# Stepwise substitutions in an antibody Fv against an oomycete DUF4145 domain-containing protein

The target is a DUF4145 domain-containing protein from Oomycota, and the binder is an antibody Fv made of a heavy-chain and a light-chain variable domain.

Target sequence: MGNVSSKNGFVYSANDYQLAIEASKELEFLLETHFGAHGQGLHERVSSVETSIPVPTVRSIRYVATLRNRLIHDREMRALPDRAMFIKKFDDAMAEINIILEKRRIDAGGGQAPGECIIS

Starting Fv, heavy chain then light chain: VH: QVQLQQPGAELVKPGASVKLSCKASGYTFTDSYIHWVKQRPGRGLEWIGRIFPYNGATKYNEKFKSKATLTVDKPSSTAYMQLSSLTSEDSAVYYCARQNYDLGGIFDYWGQGTTVTVSS VL: QAVVTQESALTTSPGETVTLTCRSSTGAITEEYIVNWVQEKPDHLFTGLIGGTSYRLPGVPARFSGSLIGNKAALTITGAQTEDEAIYFCALDDGEIVVFGGGTKLTVL

Here is the predicted structure of the unmutated complex.
């Protein structure tokens, strides 16, 4: 019973370091792949595309980025101080990104229900 | 060696505008934020805003949103701050400073400051 | 907008441990803030010391450490030296905007 499955296939590691690193990498990937983000870290990547993302979502992404950076750099921080809040901020960001991507899909391909594949 | 080079002084008249420069060298200009900071005697430091040179994305202190405009020129690796409608309250030393969140978010390099004097 | 408050002045002696604090008017300084500490020496010489609350810039002496203590951010100088006499600013950075404190003048006698 180590990991908890995510709504989007993301696995929530029971290890806070792994969780924070993998959450940050997932957001970096989505921003780069679907928004054309650029930068060495998650803060910089979200800044490169922030006009394409709602302000609350940017704030959630920055929360994830800050906590991951704290775990990496702060010798005295050995776990997330609030794992539930970290997961909430990550989930909120993922949900909003998926809403944006689904809207793009609908606008480009015509009004299919979310999750339904037209092109196959 | 990372350097942020600023002119030493600007003398300007009330009601005019001034464009302050901050020439960066010794690193990849588009990888790090440039912040602008105001210092008046006895008043500490006031954050004006920041710009991400990769795409020109800006954030401003609300106090300065109608006073300052931040831009960059990527080919010359130079950040600019234009101050408009100058008054005696704008007489100060203005610094640029570098920040990279992936390196802990530290303000690691500072310009020497430009002293702006607004006199009639 | 938050007001960030620091001690206006502190005096210490060489070899002593001194702690400078940084407090926000809007509440506790939590883990979601990026806390910076910057040193100003004569002729407007600014040097970054700490970022990310506790990350010390390479080349900054190990006697400088940053932390969160209670509702505040803290810069601790363990074994202060005469060259540490300076003005120290904290800055609270939420990833969007930055607020500087008023600065603490540290005297080392």
């Amino acid at each position: 019973m180590g990991n908890v499955s995510s709504k989007n296939g993301f696995v929530y590691s029971a290890n806070d370091y792994q969780l924070a690193i993998e959450a940050s990498k997932e957001l970096e990937f989505l921003l780069e792949t679907h928004f054309g983000a650029h930068g060495q870290g998650l803060h910089e990547r979200v800044s490169s595309v922030e006009t394409s993302i709602p302000v609350p979502t940017v704030r959630s992404i920055r929360y994830v980025a800050t906590l991951r950076n704290r775990l990496i750099h702060d010798r005295e921080m050995r776990a997330l101080p609030d794992r539930a809040m970290f997961i909430k901020k990550f989930d909120d960001a993922m949900a909003e990104i998926n809403i944006i991507l689904e809207k793009r899909r609908i606008d480009a391909g015509g009004g299919q229900a979310p999750g339904e594949c037209i092109i196959s | 060696q990372v350097q942020l080079q600023q002119p030493g002084a600007e003398l300007v008249k009330p009601g005019a505008s001034v464009k302050l420069s901050c020439k960066a060298s010794g690193y990849t200009f588009t990888d790090s934020y440039i912040h602008w900071v105001k210092q008046r005697p006895g008043r500490g430091l006031e954050w004006i805003g920041r710009i991400f040179p990769y795409n020109g994305a800006t954030k401003y202190n609300e106090k300065f949103k109608s006073k300052a405009t931040l831009t960059v020129d990527k080919p010359s690796s130079t950040a600019y701050m234009q101050l408009s409608s100058l008054t005696s309250e704008d007489s100060a030393v203005y610094y640029c400073a570098r920040q990279n969140y992936d390196l802990g978010g530290i303000f690691d390099y500072w310009g020497q400051g430009t002293t702006v004097t607004v006199s009639s | 907008q938050a007001v960030v408050t620091q001690e206006s002045a502190l005096t210490t002696s060489p070899g002593e441990t001194v702690t400078l604090t940084c407090r926000s008017s809007t509440g506790a300084i939590t883990e979601e803030y990026i806390v910076n500490w910057v040193q100003e020496k004569p002729d407007h010489l600014f040097t970054g010391l700490i970022g990310g609350t506790s990350y010390r810039l390479p080349g900054v002496p190990a006697r400088f450490s940053g932390s969160l203590i209670g509702n505040k951010a803290a810069l601790t100088i363990t074994g202060a030296q005469t060259e540490d006499e300076a003005i120290y600013f904290c800055a609270l950075d939420d990833g969007e905007i930055v607020v500087f404190g008023g600065g603490t003048k540290l005297t080392v006698l």

Residues are numbered sequentially along each chain as shown. The structures and binding effects reported here are all computed estimates, not measurements, and would need experimental confirmation.

## Step 1: heavy-chain Tyr33 to Asn and light-chain Tyr33 to Arg

The starting design is the first incumbent. Its heavy-chain Tyr33, in CDR-H1, packs on target Glu44 and Ser47 and hydrogen-bonds to Ser47 and to the backbone of His43. Light-chain Tyr33, in CDR-L1, makes only marginal contact with target Thr66. This step replaces both.

Per the prediction, the pair appears to compromise binding severely, and the incumbent stays. The modelled complex no longer settles into a reliable arrangement, so there are no new contacts to interpret. One possible factor is the positive charge added by the light-chain arginine, since Thr66 lies in a stretch of the target that also contains Arg62, Arg68 and Arg70. The two substitutions cannot be separated here.

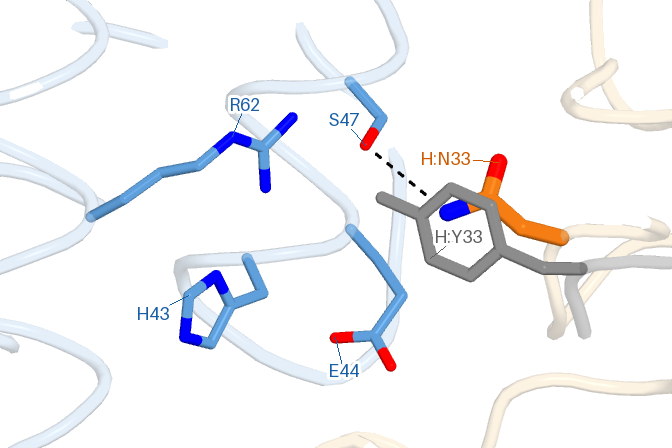
Close-up of heavy-chain Tyr33 to Asn, with the old side chain in gray, the new one in orange, and target residues His43, Glu44, Ser47 and Arg62 in blue. Throughout, dashed lines are the polar contacts of just the one model drawn; the text follows the consensus of the predictions, so the two can differ.

## Step 2: heavy-chain Phe52 to Tyr and Asp102 to Glu

Both positions are in the heavy chain. Phe52, in CDR-H2, packs on target Glu44, Ser47 and Ser48. Asp102, in CDR-H3, forms a salt bridge with target Arg68, while its backbone hydrogen-bonds to His73.

Here is what the pair is predicted to do to this binder: it raises affinity, by a plain margin. The new design becomes the incumbent, carrying Tyr52 and Glu102. Tyr52 now packs on Glu44 alone. Glu102 keeps the backbone hydrogen bond to His73 but loses the salt bridge and sits near Glu44, a residue of like charge. On paper these contacts look poorer, so they do not explain the gain, and neither substitution can be given the credit.

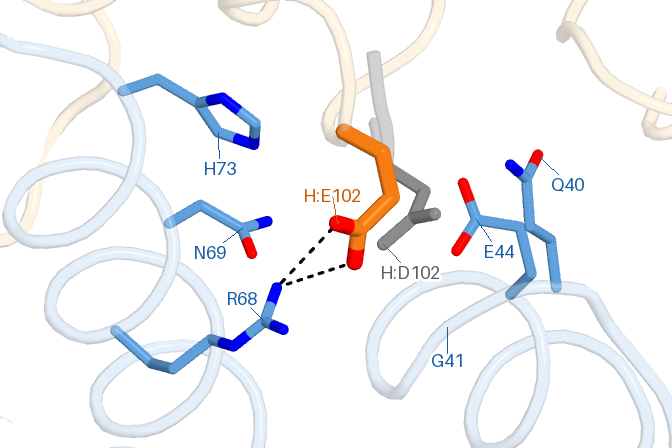
Close-up of heavy-chain Asp102 to Glu, with target residues Gln40, Gly41, Glu44, Arg68, Asn69 and His73.

## Step 3: heavy-chain Tyr52 to Phe and light-chain Glu96 to Asp

The first substitution returns heavy-chain position 52 to its original phenylalanine; the incumbent's Tyr52 packs on target Glu44. The second shortens an acidic side chain in CDR-L3, where light-chain Glu96 has no steady contact with the target.

Consider this pair, which is predicted to worsen binding by a plain margin. The incumbent keeps Tyr52 and Glu96. In the variant, Phe52 packs on Ser47 and Ser48 instead of Glu44, while light-chain Asp96 packs on Val55 and forms a salt bridge with Arg59. The binder also shifts on the target. The new salt bridge should be favorable by itself, so the loss may lie with Phe52, which lacks tyrosine's polar hydroxyl, or with the shift; the contacts do not decide between them.

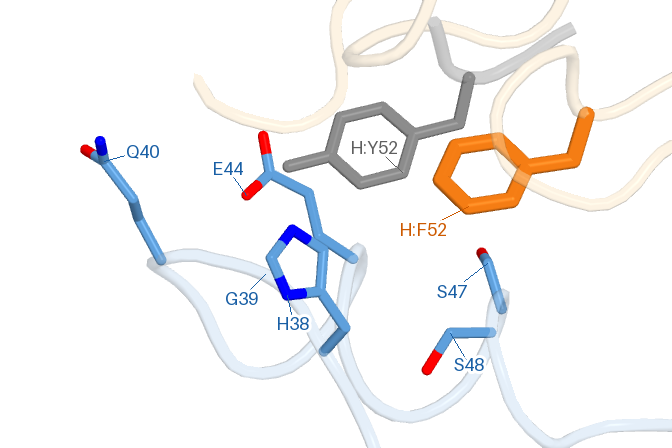
Close-up of heavy-chain Tyr52 to Phe, with target residues His38, Gly39, Gln40, Glu44, Ser47 and Ser48.

## Step 4: heavy-chain Tyr33 to Ser and light-chain Glu31 to Asp

Heavy-chain Tyr33 hydrogen-bonds to target Ser47 in the incumbent. Light-chain Glu31, in CDR-L1, forms a salt bridge with target Arg70. The step swaps a large aromatic residue for a small polar one and shortens an acid by one carbon.

Per the prediction, the pair appears to boost binding, again by a plain margin, and both substitutions are carried forward. Ser33 scarcely reaches Ser47. Light-chain Asp31 preserves the salt bridge with Arg70 and adds packing on Pro81. Elsewhere, light-chain Glu96 gains a salt bridge with Arg59. The likely benefit is on the light chain, where acidic residues now face two target arginines, but the step does not show which substitution matters more.

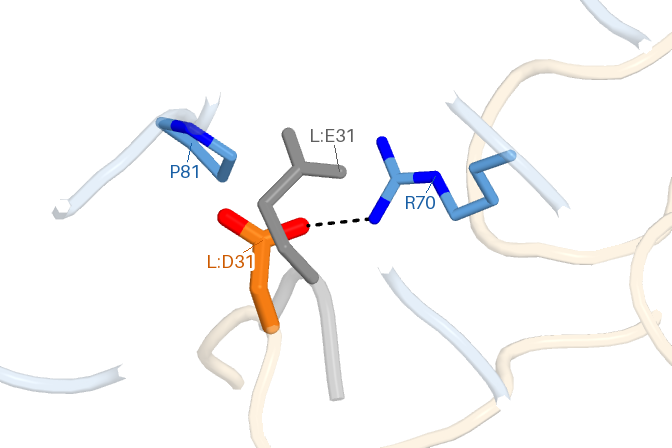
Close-up of light-chain Glu31 to Asp, with target residues Arg70 and Pro81.

## Step 5: heavy-chain Tyr52 to Pro and light-chain Ile34 to Leu

Heavy-chain Tyr52 now packs on target Glu44, Ser47 and Ser48. Light-chain Ile34, in CDR-L1, packs on Thr66. Proline removes the aromatic ring from the first position, while leucine is a close hydrophobic relative of isoleucine at the second.

Here is what the pair is predicted to do to this binder: it lowers affinity by a large margin. The incumbent is unchanged. No dependable arrangement of the complex emerges, so the new contacts cannot be read. Loss of the aromatic surface at position 52 is a reasonable suspect, being the more drastic chemical change, though the leucine is not cleared.

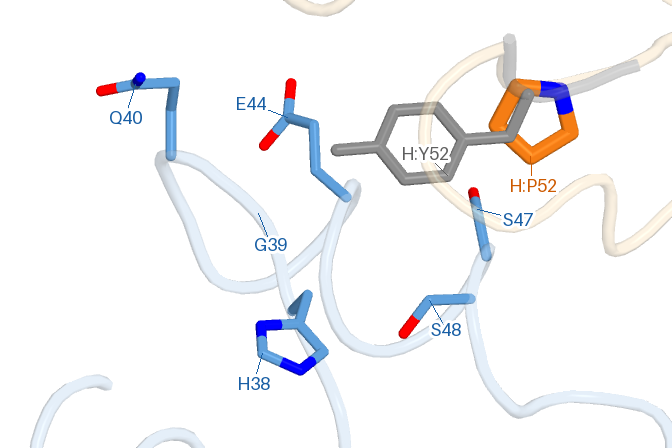
Close-up of heavy-chain Tyr52 to Pro, with the variant laid onto the earlier design's pose and target residues His38, Gly39, Gln40, Glu44, Ser47 and Ser48.

## Step 6: heavy-chain Tyr52 to His and light-chain Glu32 to Met

Heavy-chain Tyr52 packs on target Glu44, Ser47 and Ser48. Light-chain Glu32, in CDR-L1, packs on Tyr63 and Lys89 and forms a salt bridge with Lys89.

Consider this pair, which is predicted to weaken binding by a plain margin, leaving the incumbent in place. His52 hydrogen-bonds to the backbone of Glu44 and still packs on both serines. Met32 still packs on Tyr63 and Lys89, but it has no charge with which to hold the salt bridge, a probable part of the cost. Other heavy-chain contacts appear, including hydrogen bonds from Thr30 (through its backbone) and Asp31 to His38. Against these, heavy-chain Asn55 loses packing on Ser48, and the light chain loses Asp31 packing on Pro81 and a Gly52 backbone hydrogen bond to Arg70.

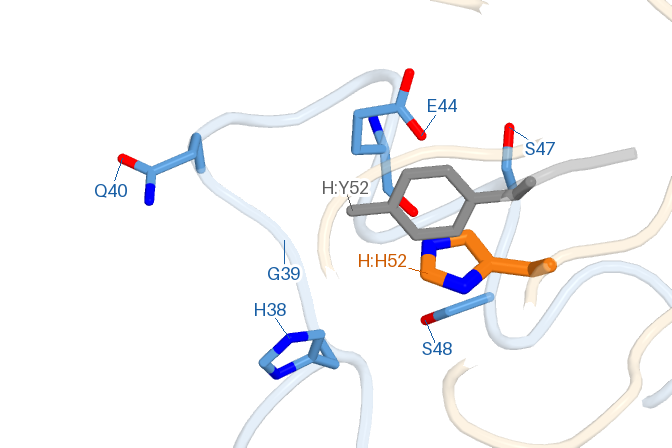
Close-up of heavy-chain Tyr52 to His, with target residues His38, Gly39, Gln40, Glu44, Ser47 and Ser48.

## Step 7: heavy-chain Tyr54 to Ser and Thr58 to Gln

Both residues belong to CDR-H2. Heavy-chain Tyr54 packs on target His38, and Thr58 only grazes Thr51.

Per the prediction, the pair appears to compromise binding by a large margin, so the incumbent retains Tyr54 and Thr58. The variant's placement on the target is unreliable, and its contacts cannot be compared. Serine is too small to replace the tyrosine's aromatic surface against His38, which may account for much of the loss, although the glutamine could also contribute.

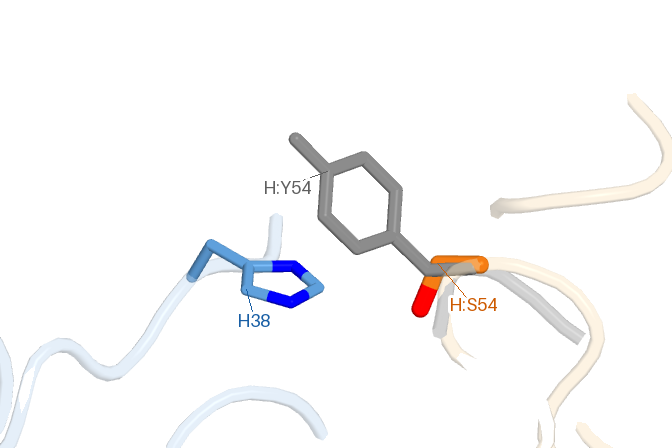
Close-up of heavy-chain Tyr54 to Ser, with target residue His38.

## Step 8: heavy-chain Tyr54 to Phe and Ala57 to Phe

Heavy-chain Tyr54 packs on target His38, and Ala57, also in CDR-H2, packs on Ser48. The step keeps a ring at the first position and introduces a much larger one at the second.

Here is what the pair is predicted to do to this binder: it lowers affinity by a plain margin. The incumbent stands. Phe54 still packs on His38, Phe57 spreads across Ser48, Val49 and Thr51, and heavy-chain Lys59 gains packing on Glu50. The listed contacts therefore increase while predicted binding falls, and they offer no clear explanation.

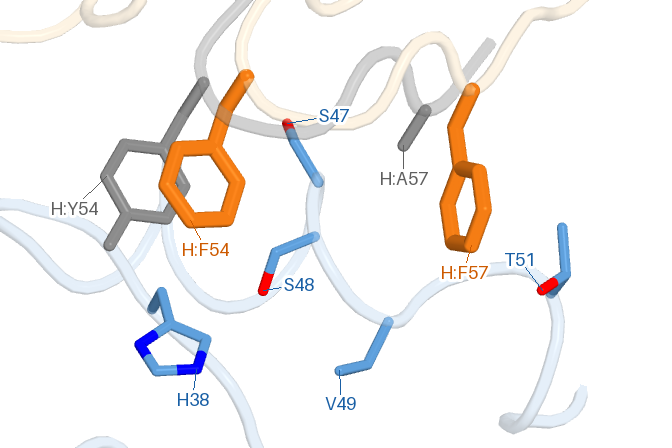
Close-up of heavy-chain Ala57 to Phe and Tyr54 to Phe, with target residues His38, Ser47, Ser48, Val49 and Thr51.

## Step 9: heavy-chain Ala57 to Asp and light-chain Glu96 to Pro

Heavy-chain Ala57 packs on target Ser48. Light-chain Glu96 packs on Val55 and forms a salt bridge with Arg59.

Consider this pair, which is predicted to worsen binding by a large margin; neither substitution is kept. The model gives no trustworthy placement for the variant. Proline carries no charge and cannot maintain the salt bridge with Arg59, which is a likely contributor. The aspartate at heavy-chain position 57 remains a possible second cause.

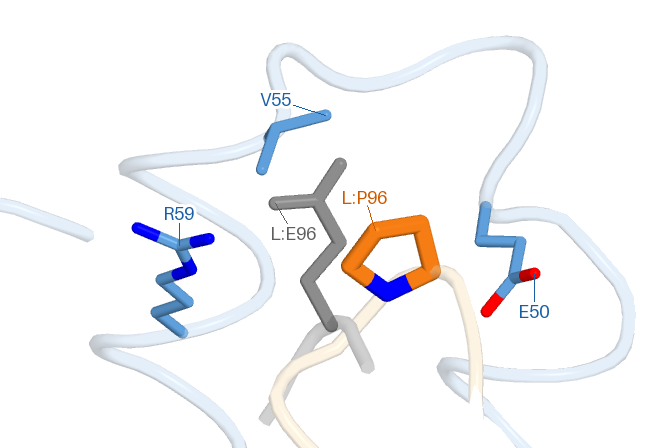
Close-up of light-chain Glu96 to Pro, with target residues Glu50, Val55 and Arg59.

## Step 10: light-chain Glu96 to Asp

This substitution stands alone. Light-chain Glu96 packs on target Val55 and forms a salt bridge with Arg59; aspartate keeps the negative charge on a shorter side chain.

Per the prediction, the substitution appears to boost binding by a plain margin, and Asp96 enters the incumbent. It retains the salt bridge and the Val55 packing, and it adds packing on Arg59, despite lying near the like-charged Glu50. The shorter acid probably fits closer against Arg59. Because nothing else changes, the predicted gain belongs to this substitution in this background.

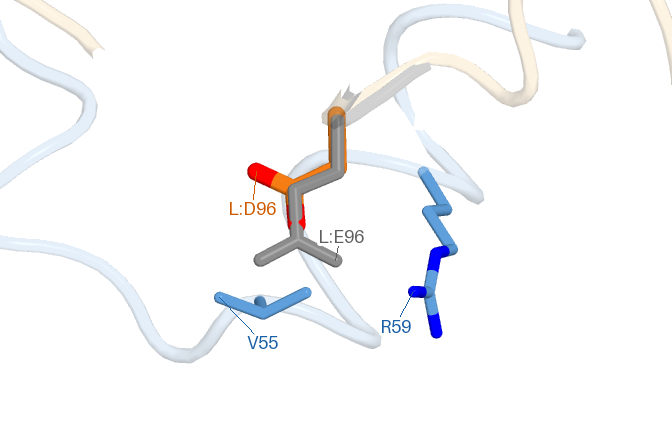
Close-up of light-chain Glu96 to Asp, with target residues Val55 and Arg59.

## Step 11: heavy-chain Ser33 to Tyr

This substitution restores the original tyrosine in CDR-H1. The incumbent's heavy-chain Ser33 barely meets target Ser47.

Here is what it is predicted to do to this binder: it lowers affinity by a large margin. Ser33 stays. Tyr33 gains hydrogen bonds to Ser47, Glu50 and Arg62 and packs on Ser47, yet heavy-chain Tyr52 loses its packing on Glu44 and Asn55 loses its packing on Ser48. The larger side chain may disturb its CDR-H2 neighbours, at a cost its own contacts do not repay.

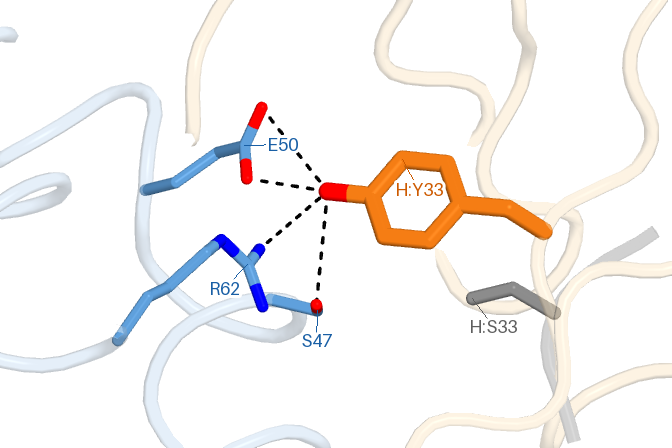
Close-up of heavy-chain Ser33 to Tyr, with target residues Ser47, Glu50 and Arg62.

## Step 12: heavy-chain Tyr52 to Leu and Tyr54 to Asp

Two CDR-H2 tyrosines change together. Heavy-chain Tyr52 packs on target Glu44, Ser47 and Ser48; Tyr54 packs on and hydrogen-bonds to His38.

Consider this pair, which is predicted to worsen binding by a large margin, so the incumbent keeps both tyrosines. Leu52 packs only on Ser47. Asp54 keeps the hydrogen bond to His38 but not the packing. Hydrogen bonds from heavy-chain Tyr101 to Arg62 and light-chain Ser54 to Asp74 also disappear. Loss of aromatic surface at both positions is the likely common thread, with no way to apportion it.

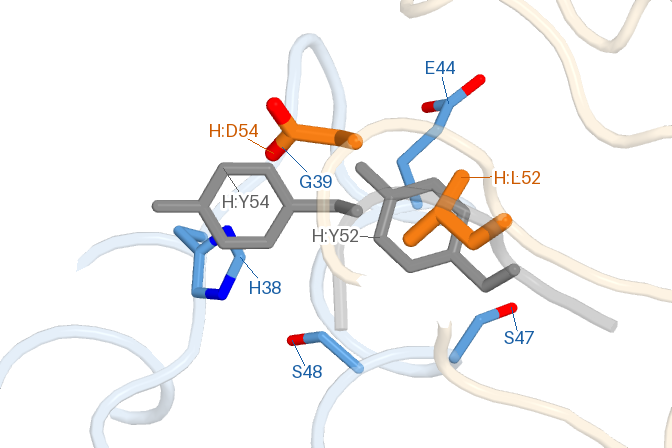
Close-up of heavy-chain Tyr52 to Leu and Tyr54 to Asp, with target residues His38, Gly39, Glu44, Ser47 and Ser48.

## Step 13: light-chain Glu32 to Pro

Light-chain Glu32 packs on target Tyr63 and Lys89 and forms a salt bridge with Lys89. Only this CDR-L1 residue changes.

Per the prediction, the substitution appears to compromise binding by a plain margin, and Glu32 remains. Pro32 still packs on Tyr63 but loses both contacts with Lys89. The missing negative charge is the likely reason.

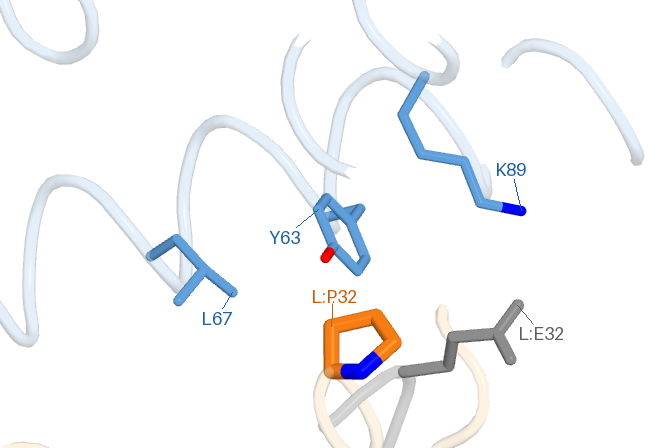
Close-up of light-chain Glu32 to Pro, with target residues Tyr63, Leu67 and Lys89.

## Step 14: heavy-chain Asn55 to His and Ala57 to Asn

In CDR-H2, heavy-chain Asn55 packs on target Ser48 and hydrogen-bonds to its backbone, while Ala57 lightly touches Ser47 and Ser48.

Here is what the pair is predicted to do to this binder: it lowers affinity by a plain margin, and the incumbent is retained. His55 preserves both Ser48 contacts. Asn57 adds its own hydrogen bond to the Ser48 backbone and packs on Thr51. Nothing in these contacts accounts for the loss.

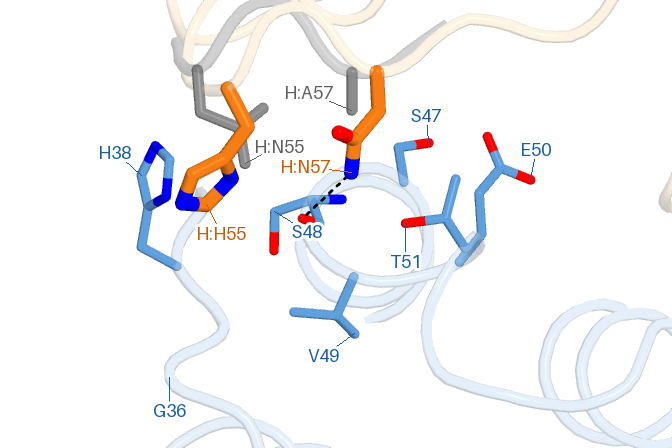
Close-up of heavy-chain Ala57 to Asn and Asn55 to His, with target residues Gly36, His38, Ser47, Ser48, Val49, Glu50 and Thr51.

## The overall best design

The best design is the one reached at step 10. It differs from the start by heavy-chain Tyr33 to Ser, Phe52 to Tyr and Asp102 to Glu, and light-chain Glu31 to Asp and Glu96 to Asp. Its predicted binding is far better than that of the starting Fv.

Final Fv, heavy chain then light chain: VH: QVQLQQPGAELVKPGASVKLSCKASGYTFTDSSIHWVKQRPGRGLEWIGRIYPYNGATKYNEKFKSKATLTVDKPSSTAYMQLSSLTSEDSAVYYCARQNYELGGIFDYWGQGTTVTVSS VL: QAVVTQESALTTSPGETVTLTCRSSTGAITDEYIVNWVQEKPDHLFTGLIGGTSYRLPGVPARFSGSLIGNKAALTITGAQTEDEAIYFCALDDGDIVVFGGGTKLTVL

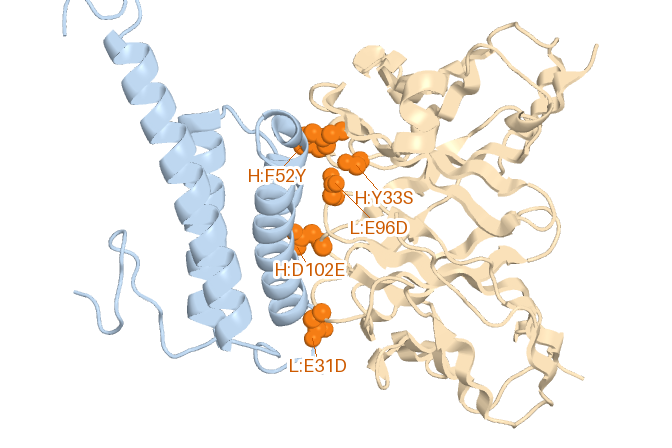
The whole final complex, with the target in pale blue, the binder in pale orange, and the side chains that differ from the start as orange spheres.

## What this target wants from a binder

The predictions favor a light chain that presents acids to the target's basic residues. Position 96 has the clearest support: aspartate, paired with Arg59, improves on glutamate when changed alone, although the same substitution accompanies a loss beside heavy-chain Phe52 in step 3. Position 32 favors glutamate, which reaches Lys89; proline alone is worse, and methionine is worse in a pair. Aspartate at position 31 suits Arg70, but it arrives together with heavy-chain Ser33 and is never tested alone.

On the heavy chain, CDR-H2 carries an aromatic patch. Tyr52 covers Glu44, Ser47 and Ser48, and Tyr54 covers His38. Every tested replacement of either incumbent tyrosine accompanies a predicted loss, though always within a pair. Asn55 and the small Ala57 are also best left alone on present evidence, with the same caveat.

Heavy-chain position 33 favors serine over tyrosine, as the lone reversal shows. Asparagine there is tested only beside a light-chain arginine, so its own effect is unknown. Glu102 arrives with Tyr52, and its separate value is equally open.

What the predictions advise against is removing the light-chain acids, stripping the CDR-H2 tyrosines, or restoring bulk at heavy-chain position 33. They also caution against counting contacts: several variants gain them and are still predicted to bind less well.